Biochemist: The target is an HTH luxR-type domain-containing protein from the Terrabacteria group.

Target sequence: MKENEYTHKPLLTKREREVFELLVQDKTTKEIASELFISEKTVRNHISNAMQKLGVKGRSQAVVELLRMGELKL

Starting nanobody: EVQLVESGGGLVQPGGSLRLSCAASGFTITLGDSIGWVRRAPGKGEELVARIYIGVAYTSYADSVKGRFTISADISKNTAYLQMNSLRVEDTAVYYCAKLRALGIPGRFRVEYWGQGTLVTVSS

Predicted structure:
């Protein structure tokens, strides 16, 4: 009998997920950087890397697609 | 009635290539859907080897096939494909097309609909 559930490596790394979880809470790049103890440049790089993986041009579309595909939850 | 019908399996030598097709009927592959390929070999577990998320064309692969297999979809033909290159004996399995639903846990998926499977044998 076939199994019904399967797992693939998530699209988002742990840090990328932490950044996007704070983005959906309406946190600014500066606030995210402060909370995660990283630079604002690093926050922007995490956002950019996720956007590149998705093939989207904006962070708003990235959030929509990540929610739709189950990589991110409100 | 929803159906997923696989084709393209067969016997191939190590290092060879095959292209599997998965023709969907009873639904239209649309934006937001995920289609995947699950393989099962005797004495081994089942493995989701490839998934495509329709819309932004995001794909993901099991580590065992990364760089060798490519999943794609042609929405106009309501069909998904798995291009398998550099095949190895350990790729021998029945390959099932599957329509997937995300479970809201990153990287976790439930099969909504199964195809019937196509046998791929990689042997000298």
């Amino acid at each position: 009998m076939k199994e019904n559930e399967y797992t693939h490596k998530p699209l988002l790394t742990k840090r990328e997920r932490e950044v996007f979880e704070l983005l959906v809470q309406d946190k600014t790049t500066k606030e995210i950087a402060s909370e995660l103890f990283i630079s604002e440049k690093t926050v922007r790089n995490h956002i950019s890397n996720a956007m590149q993986k998705l093939g989207v041009k904006g962070r708003s579309q990235a959030v929509v697609e990540l929610l739709r595909m189950g990589e991110l939850k409100l | 009635e929803v159906q997923l019908v696989e084709s393209g399996g067969g016997l191939v030598q190590p290092g060879g290539s095959l292209r599997l097709s998965c023709a969907a009927s009873g639904f239209t592959i649309t934006l937001g859907d995920s289609i995947g390929w699950v393989r099962r070999a005797p004495g081994k577990g089942e493995e989701l080897v490839a998934r495509i998320y329709i819309g932004v064309a995001y794909t993901s692969y099991a580590d065992s096939v990364k760089g060798r297999f490519t999943i794609s979809a042609d929405i106009s033909k309501n069909t998904a494909y798995l291009q398998m290159n550099s095949l190895r004996v350990e790729d021998t399995a029945v390959y099932y097309c599957a329509k997937l639903r995300a479970l809201g846990i990153p990287g976790r998926f439930r099969v909504e609909y199964w195809g019937q499977g196509t046998l791929v044998t990689v042997s000298s």

Structural biologist: Every structure here, and every gain, loss or tie, is computed rather than measured.

Biochemist: Numbering sequentially along each chain, is the binder mutant R51A/I105V harmful or helpful?

Structural biologist: Harmful, the predictions say. Before and after, position 51 in CDR2 only grazes target His8, and 105 in CDR3 grazes target Gly70. Elsewhere, binder Tyr53 loses its hydrogen bond to target Glu65 and its packing against Arg68. New backbone hydrogen bonds from binder Ala57 and Gly107 apparently don't compensate, so the starting design stays.

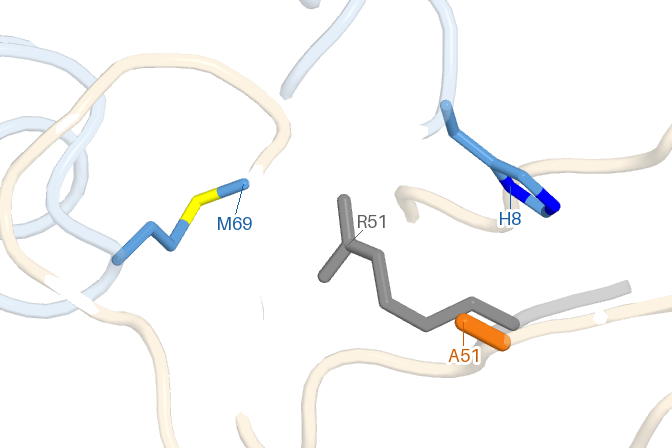
R51A near target His8 and Met69, with the old side chain gray, the new one orange and target residues blue. Only one of the repeated predictions is pictured each time, with dashes for its possible hydrogen bonds; the description keeps to bonds found in a majority of the models.

Biochemist: Does L31S/A57G leave binding increased, decreased or unchanged?

Structural biologist: Increased, as computed. In CDR1, Leu31 has no stable contact, whereas the Ser31 backbone hydrogen-bonds to target Arg68. That may help, though A57G in CDR2 could contribute even without a contact of its own. Binder Tyr53 stops packing against that arginine, yet this becomes the best design so far, and both edits carry forward.

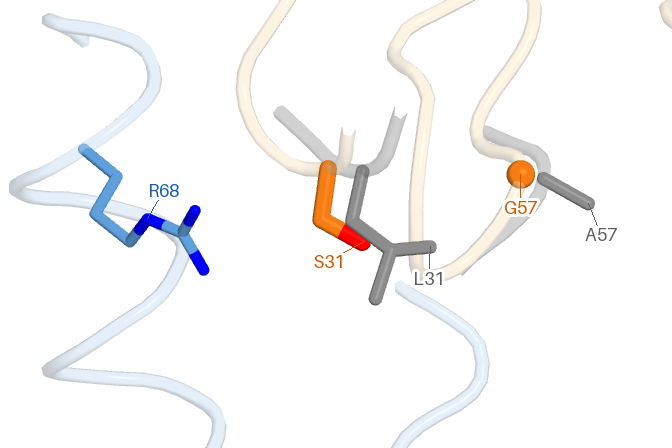
L31S/A57G, with target Arg68.

Biochemist: What happens to affinity when G107F/F109H is introduced?

Structural biologist: Predicted affinity falls sharply, and the mutant cannot be placed reliably. Gly107 and Phe109 in CDR3 normally pair backbone to backbone with target His8 and Tyr6, like a neighboring strand. A bulky ring replacing glycine may disrupt that pairing, but the edits aren't separated.

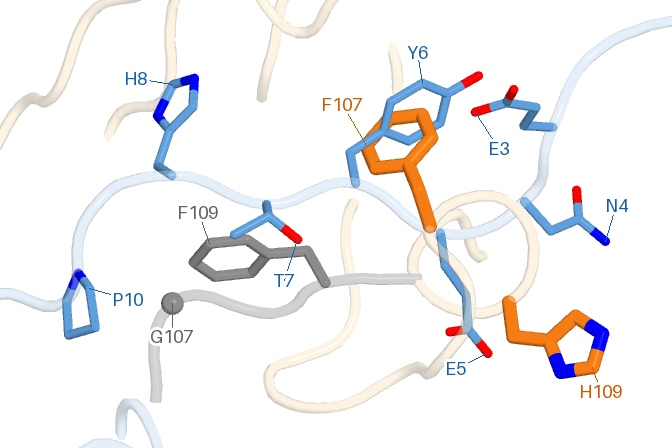
G107F/F109H laid onto the earlier pose, beside target Tyr6, Thr7 and His8.

Biochemist: Is R108K/R110Q harmful or helpful?

Structural biologist: Very harmful, by prediction. Both CDR3 arginines form salt bridges with target Glu5, and Arg110 also rests against target Asn4. Lysine keeps a charge and glutamine doesn't, so weaker attraction is plausible, though there is no trustworthy complex to inspect.

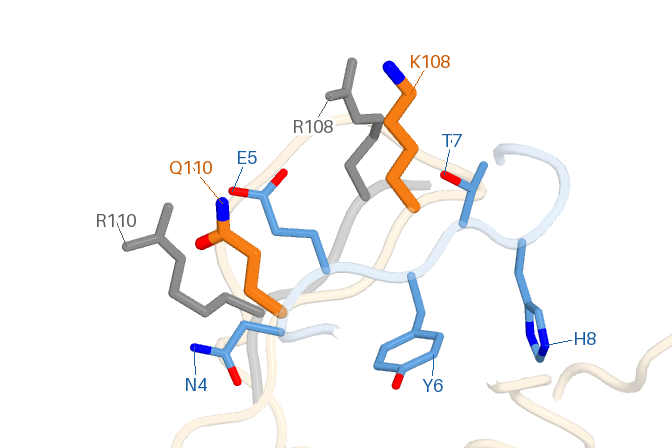
R108K/R110Q superimposed on the earlier pose, near target Asn4 and Glu5.

Biochemist: How would you classify the effect of Y58V/G107T on binding?

Structural biologist: Greatly decreased in the model, with the binding mode uncertain. Tyr58 in CDR2 lies against target Leu11, Lys53 and Met69, a surface valine is probably too short to cover. Threonine also puts a branched side chain where the binder's backbone meets target His8. Either could be responsible.

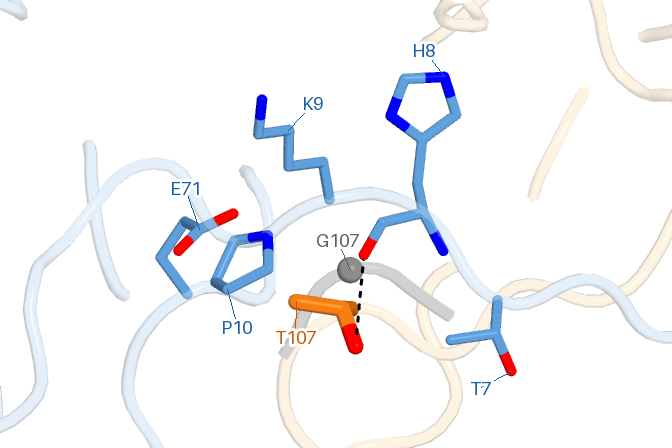
G107T near target His8, Pro10 and Glu71.

Biochemist: What does P106S/R110Y do to affinity?

Structural biologist: Computed affinity falls. Pro106 in CDR3 nestles against target Pro10, Arg17 and Glu71. Serine keeps the Pro10 contact and hydrogen-bonds to the target's Leu11 backbone and Glu71. However, Tyr110 gives up the salt bridge to target Glu5, and binder Tyr58 leaves target Met69. The losses seem to outweigh the new bonds.

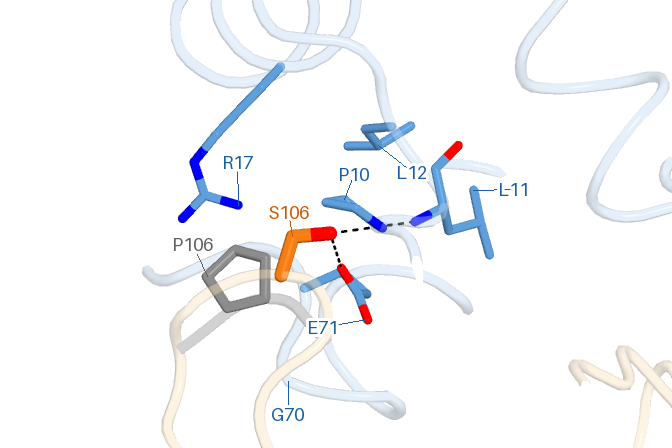
P106S among target Pro10, Leu11, Arg17 and Glu71.

Biochemist: Does A50N/P106R hurt or help?

Structural biologist: It is predicted to hurt badly, and no convincing arrangement emerges. Framework Ala50 only brushes target His8. Arginine at 106 removes proline's backbone constraint and brings positive charge toward target Arg17, a plausible problem, although the asparagine may share the blame.

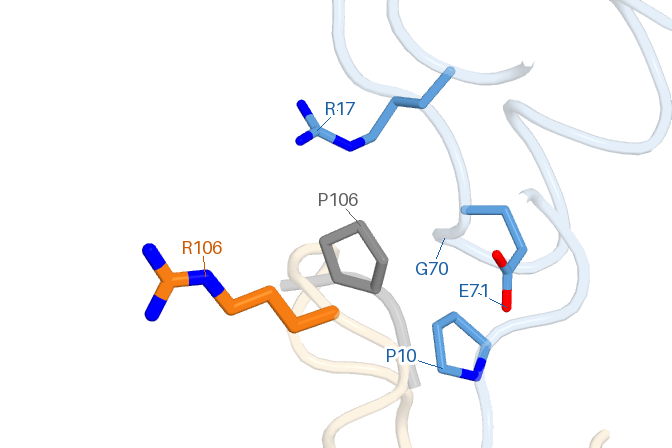
P106R beside target Pro10, Arg17 and Glu71.

Biochemist: With P106N/R110L, is binding increased, decreased or unchanged?

Structural biologist: Greatly decreased, as modelled. Asn106 still touches target Pro10 and Arg17, and hydrogen-bonds to Arg17 and the Leu12 backbone, but no longer packs against Glu71. Leu110 keeps contact with target Asn4 but cannot form a salt bridge to Glu5. Again, added hydrogen bonds don't rescue a mutant lacking both proline and arginine.

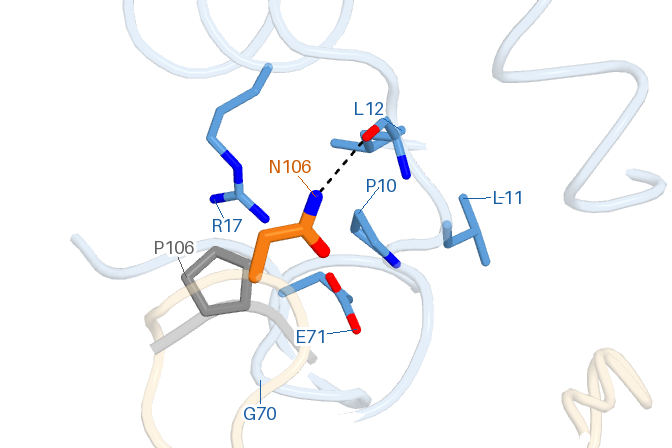
P106N with target Pro10, Leu12 and Arg17.

Biochemist: What happens to affinity with R101K/I105E?

Structural biologist: Predicted affinity rises, making this the best design so far, with both CDR3 edits kept. Position 101 has no lasting target contact either way. Glu105 skims target Gly70, as isoleucine does, and now Lys73 too. A negative charge near that lysine may be favorable, but such light contacts don't establish the cause.

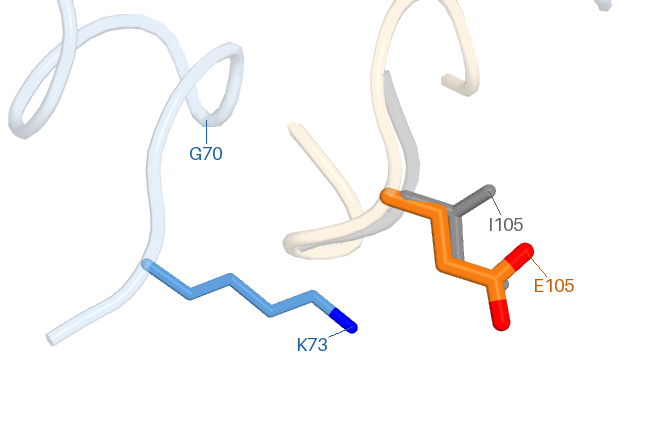
I105E near target Gly70 and Lys73.

Biochemist: Is S31G/G107D harmful or helpful?

Structural biologist: Very harmful, apparently, with no dependable fit predicted. Both binder positions normally bond through their backbones, Ser31 to target Arg68 and Gly107 to target His8. Phenylalanine, threonine and aspartate at 107 all accompany large losses, suggesting a need for glycine's size or flexibility, though each comes with another edit.

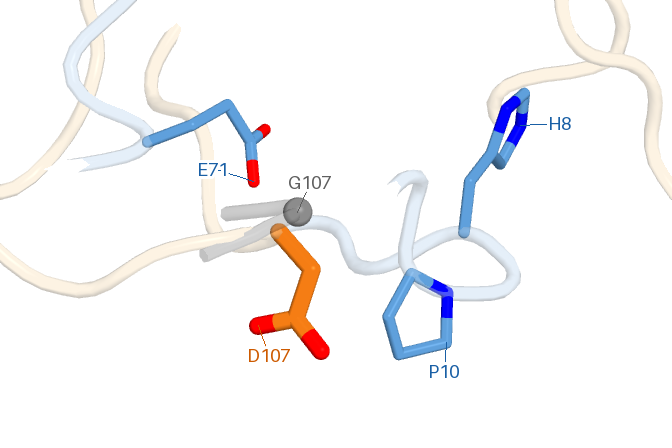
G107D beside target His8, Pro10 and Glu71.

Biochemist: Classify the effect of F109M/R110E on binding.

Structural biologist: A large predicted decrease, leaving the binder's placement unresolved. Methionine could in principle keep Phe109's backbone bond to target Tyr6. Glutamate at 110, however, puts a like charge where arginine pairs with target Glu5. Repulsion is a reasonable inference, without clearing F109M.

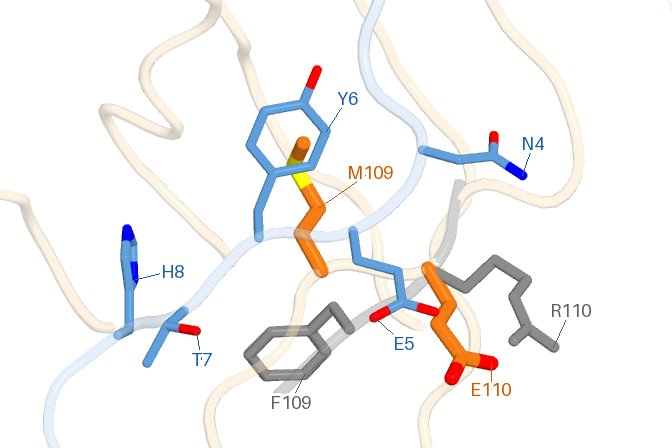
F109M/R110E overlaid on the earlier pose, with target Asn4, Glu5 and Tyr6.

Biochemist: How does affinity respond to G32S/R108Y?

Structural biologist: Modelled affinity holds about steady, and neither edit is kept. Position 32 in CDR1 still just grazes target Arg68. Tyr108 trades the salt bridge with target Glu5 for packing against Thr7. Binder Tyr53 and Val56 gain contact with target Arg68 and Leu54 respectively, while binder Ser31 loses its hydrogen bond. The charge at 108 therefore looks replaceable, at least here.

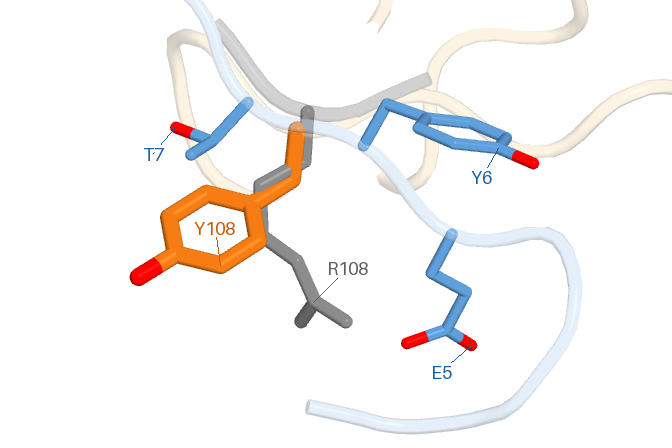
R108Y alongside target Glu5, Tyr6 and Thr7.

Biochemist: Is V56S/G104V harmful or helpful?

Structural biologist: Strongly harmful in the predictions, which settle on no clear complex. Binder Val56 in CDR2 leans on target Glu65, and serine offers less nonpolar surface. Gly104 in CDR3 hardly reaches target Gly70 and Lys73, but may permit a loop shape that valine resists. Both explanations are tentative.

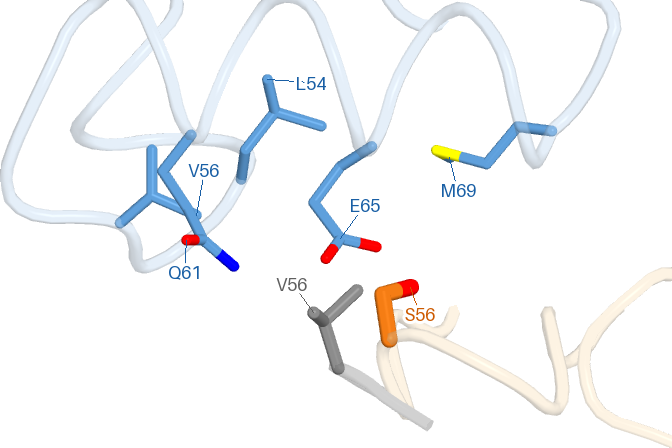
V56S near target Leu54, Gln61 and Glu65.

Biochemist: Does S31L/E105L increase binding, decrease it or leave it unchanged?

Structural biologist: Expected binding decreases greatly. Restoring Leu31 removes the backbone hydrogen bond to target Arg68, and Leu105 loses both the charge and the faint contact with target Lys73. Binder Tyr53 regains packing against target Arg68, evidently not enough. This fits a preference for polar residues at one or both positions.

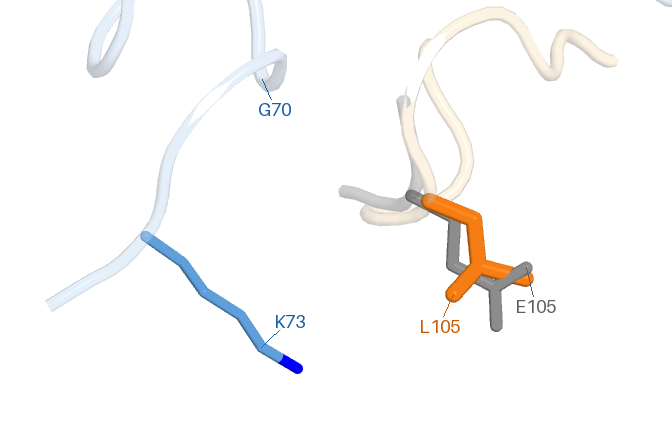
E105L with target Gly70 and Lys73.

Biochemist: What happens to affinity when S34N/A102P goes in?

Structural biologist: Computed affinity rises, and both edits join the best design so far. Ala102 in CDR3 only skirts target Met69 and Gly70, whereas proline packs against Met69. Its ring suits that nonpolar side chain and may stiffen the loop. Position 34 in CDR1 makes no consistent contact before or after, but could help indirectly.

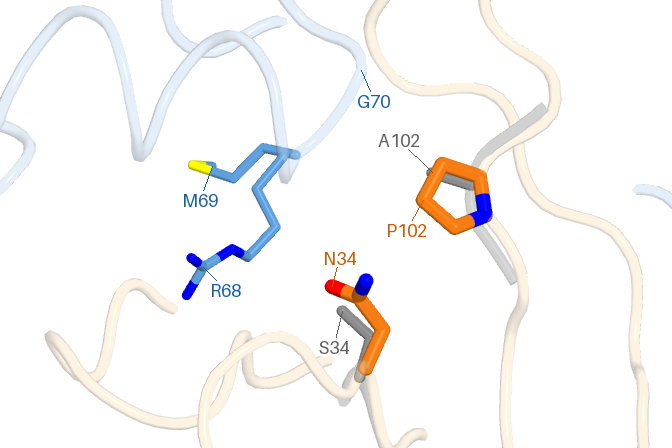
S34N/A102P, with target Arg68, Met69 and Gly70.

Biochemist: Does Y53L/R110Q hurt or help?

Structural biologist: It hurts severely, by prediction, and the docking becomes unreliable. Tyr53 in CDR2 hydrogen-bonds to target Glu65 and lies against Arg68 and Met69. Leucine has neither the hydroxyl nor the ring, while Gln110 lacks the charge for target Glu5. Separate parts of the interface probably suffer together.

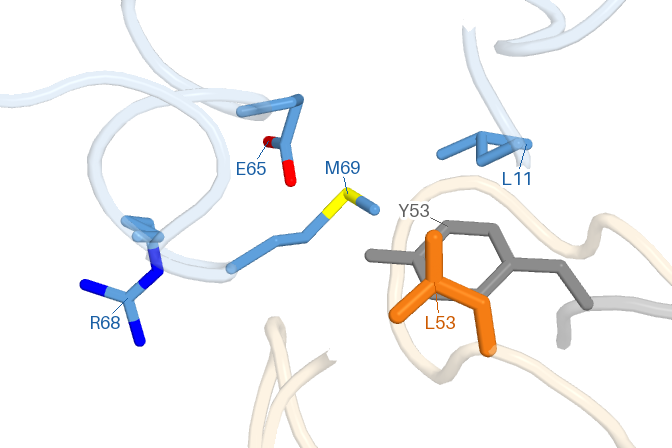
Y53L near target Glu65, Arg68 and Met69.

Biochemist: How would you classify binding with G32D/Y53S?

Structural biologist: Greatly decreased, as computed. Asp32 turns a glancing contact with target Arg68 into a salt bridge, and binder Ser31 and Asn34 gain contacts there too. But Ser53 retains only target Met69, binder Pro102 shifts from that methionine to target Gly70, and binder Pro106 loses target Glu71. The salt bridge seems a poor exchange for what tyrosine provides.

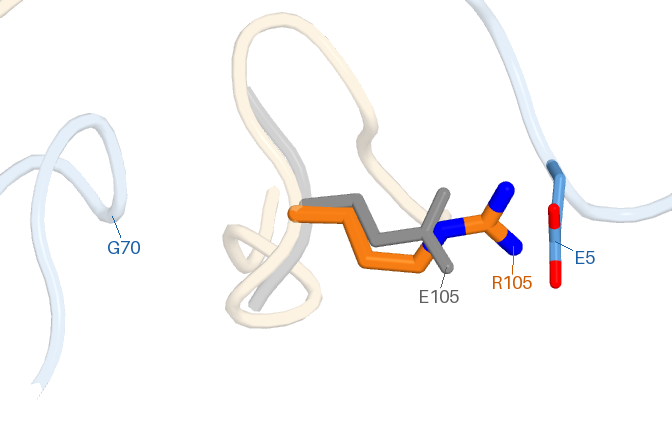
E105R, a separate edit, near target Glu5 and Gly70.

Biochemist: And what happens to affinity with A50W/E105R?

Structural biologist: Predicted affinity falls. Even as tryptophan, framework position 50 scarcely meets target His8. Arg105 lightly touches target Glu5 as well as Gly70, while binder Val111 loses its backbone hydrogen bond to target Asn4. Added bulk or reversed charge may disturb the strand pairing, but the contacts don't say which.

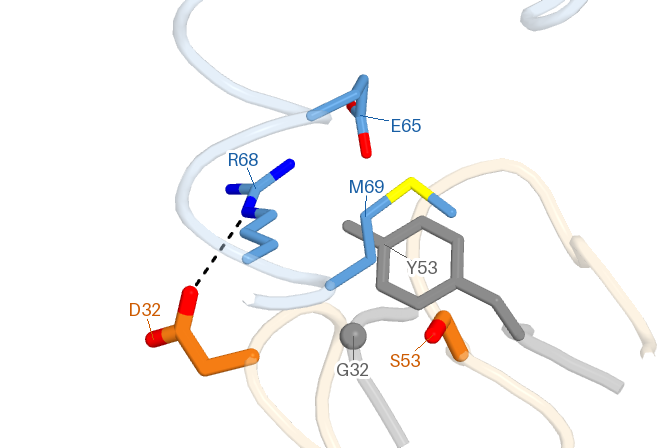
The preceding mutant, G32D/Y53S, with target Glu65, Arg68 and Met69.

Biochemist: Is Y58A/G104E harmful or helpful?

Structural biologist: Very harmful, according to the model. Glu104 gains a salt bridge and a backbone hydrogen bond with target Lys73, which glycine only brushes. Ala58 still reaches target Met69 but loses Leu11. As with Y58V, removing the aromatic ring may be costly, although replacing Gly104 could also strain the loop.

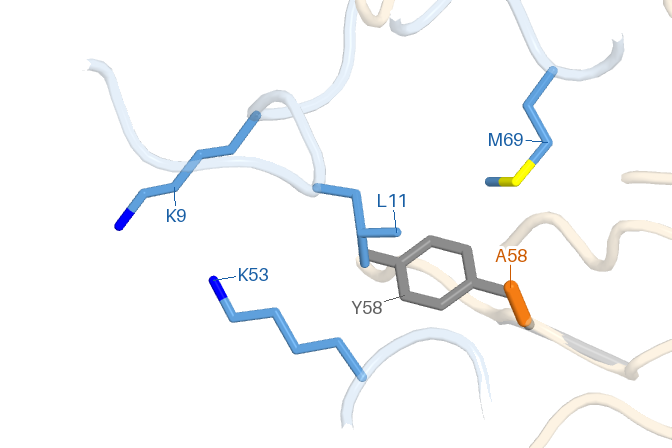
Y58A among target Leu11, Lys53 and Met69.

Biochemist: Which design is best overall?

Structural biologist: The one carrying L31S/S34N/A57G/R101K/A102P/I105E. It is predicted to bind far better than the start, with a confidently modelled interface.

Its sequence: EVQLVESGGGLVQPGGSLRLSCAASGFTITSGDNIGWVRRAPGKGEELVARIYIGVGYTSYADSVKGRFTISADISKNTAYLQMNSLRVEDTAVYYCAKLKPLGEPGRFRVEYWGQGTLVTVSS

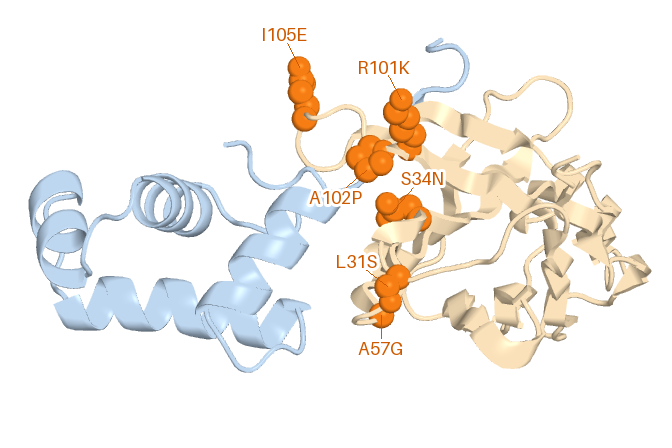
The whole final complex, with the target pale blue, the binder pale orange and side chains that differ from the start as orange spheres.

Biochemist: What does this target want from a binder?

Structural biologist: The predictions favor a CDR3 whose Gly107, Phe109 and Val111 pair with the backbone of target His8, Tyr6 and Asn4. Binder Pro106 packs beside that stretch and Arg110 supplies positive charge for target Glu5, while 108 can apparently be arginine or tyrosine. Framework Val38, Glu46, Leu48 and Trp114 surround target Tyr6, though no mutant tests them.

They also favor tyrosines at binder 53 and 58 around target Met69, with the Tyr53 hydroxyl available for Glu65, and compact nonpolar side chains at binder 56 and 102. Serine at 31 and glutamate at 105 seem to suit the edges. Since the edits come in pairs, these individual preferences remain inferences.

They disfavor replacing the binder's glycines at 104 and 107 or its proline at 106, shrinking either tyrosine, and removing the charge at 110, even when new hydrogen bonds or salt bridges appear in return.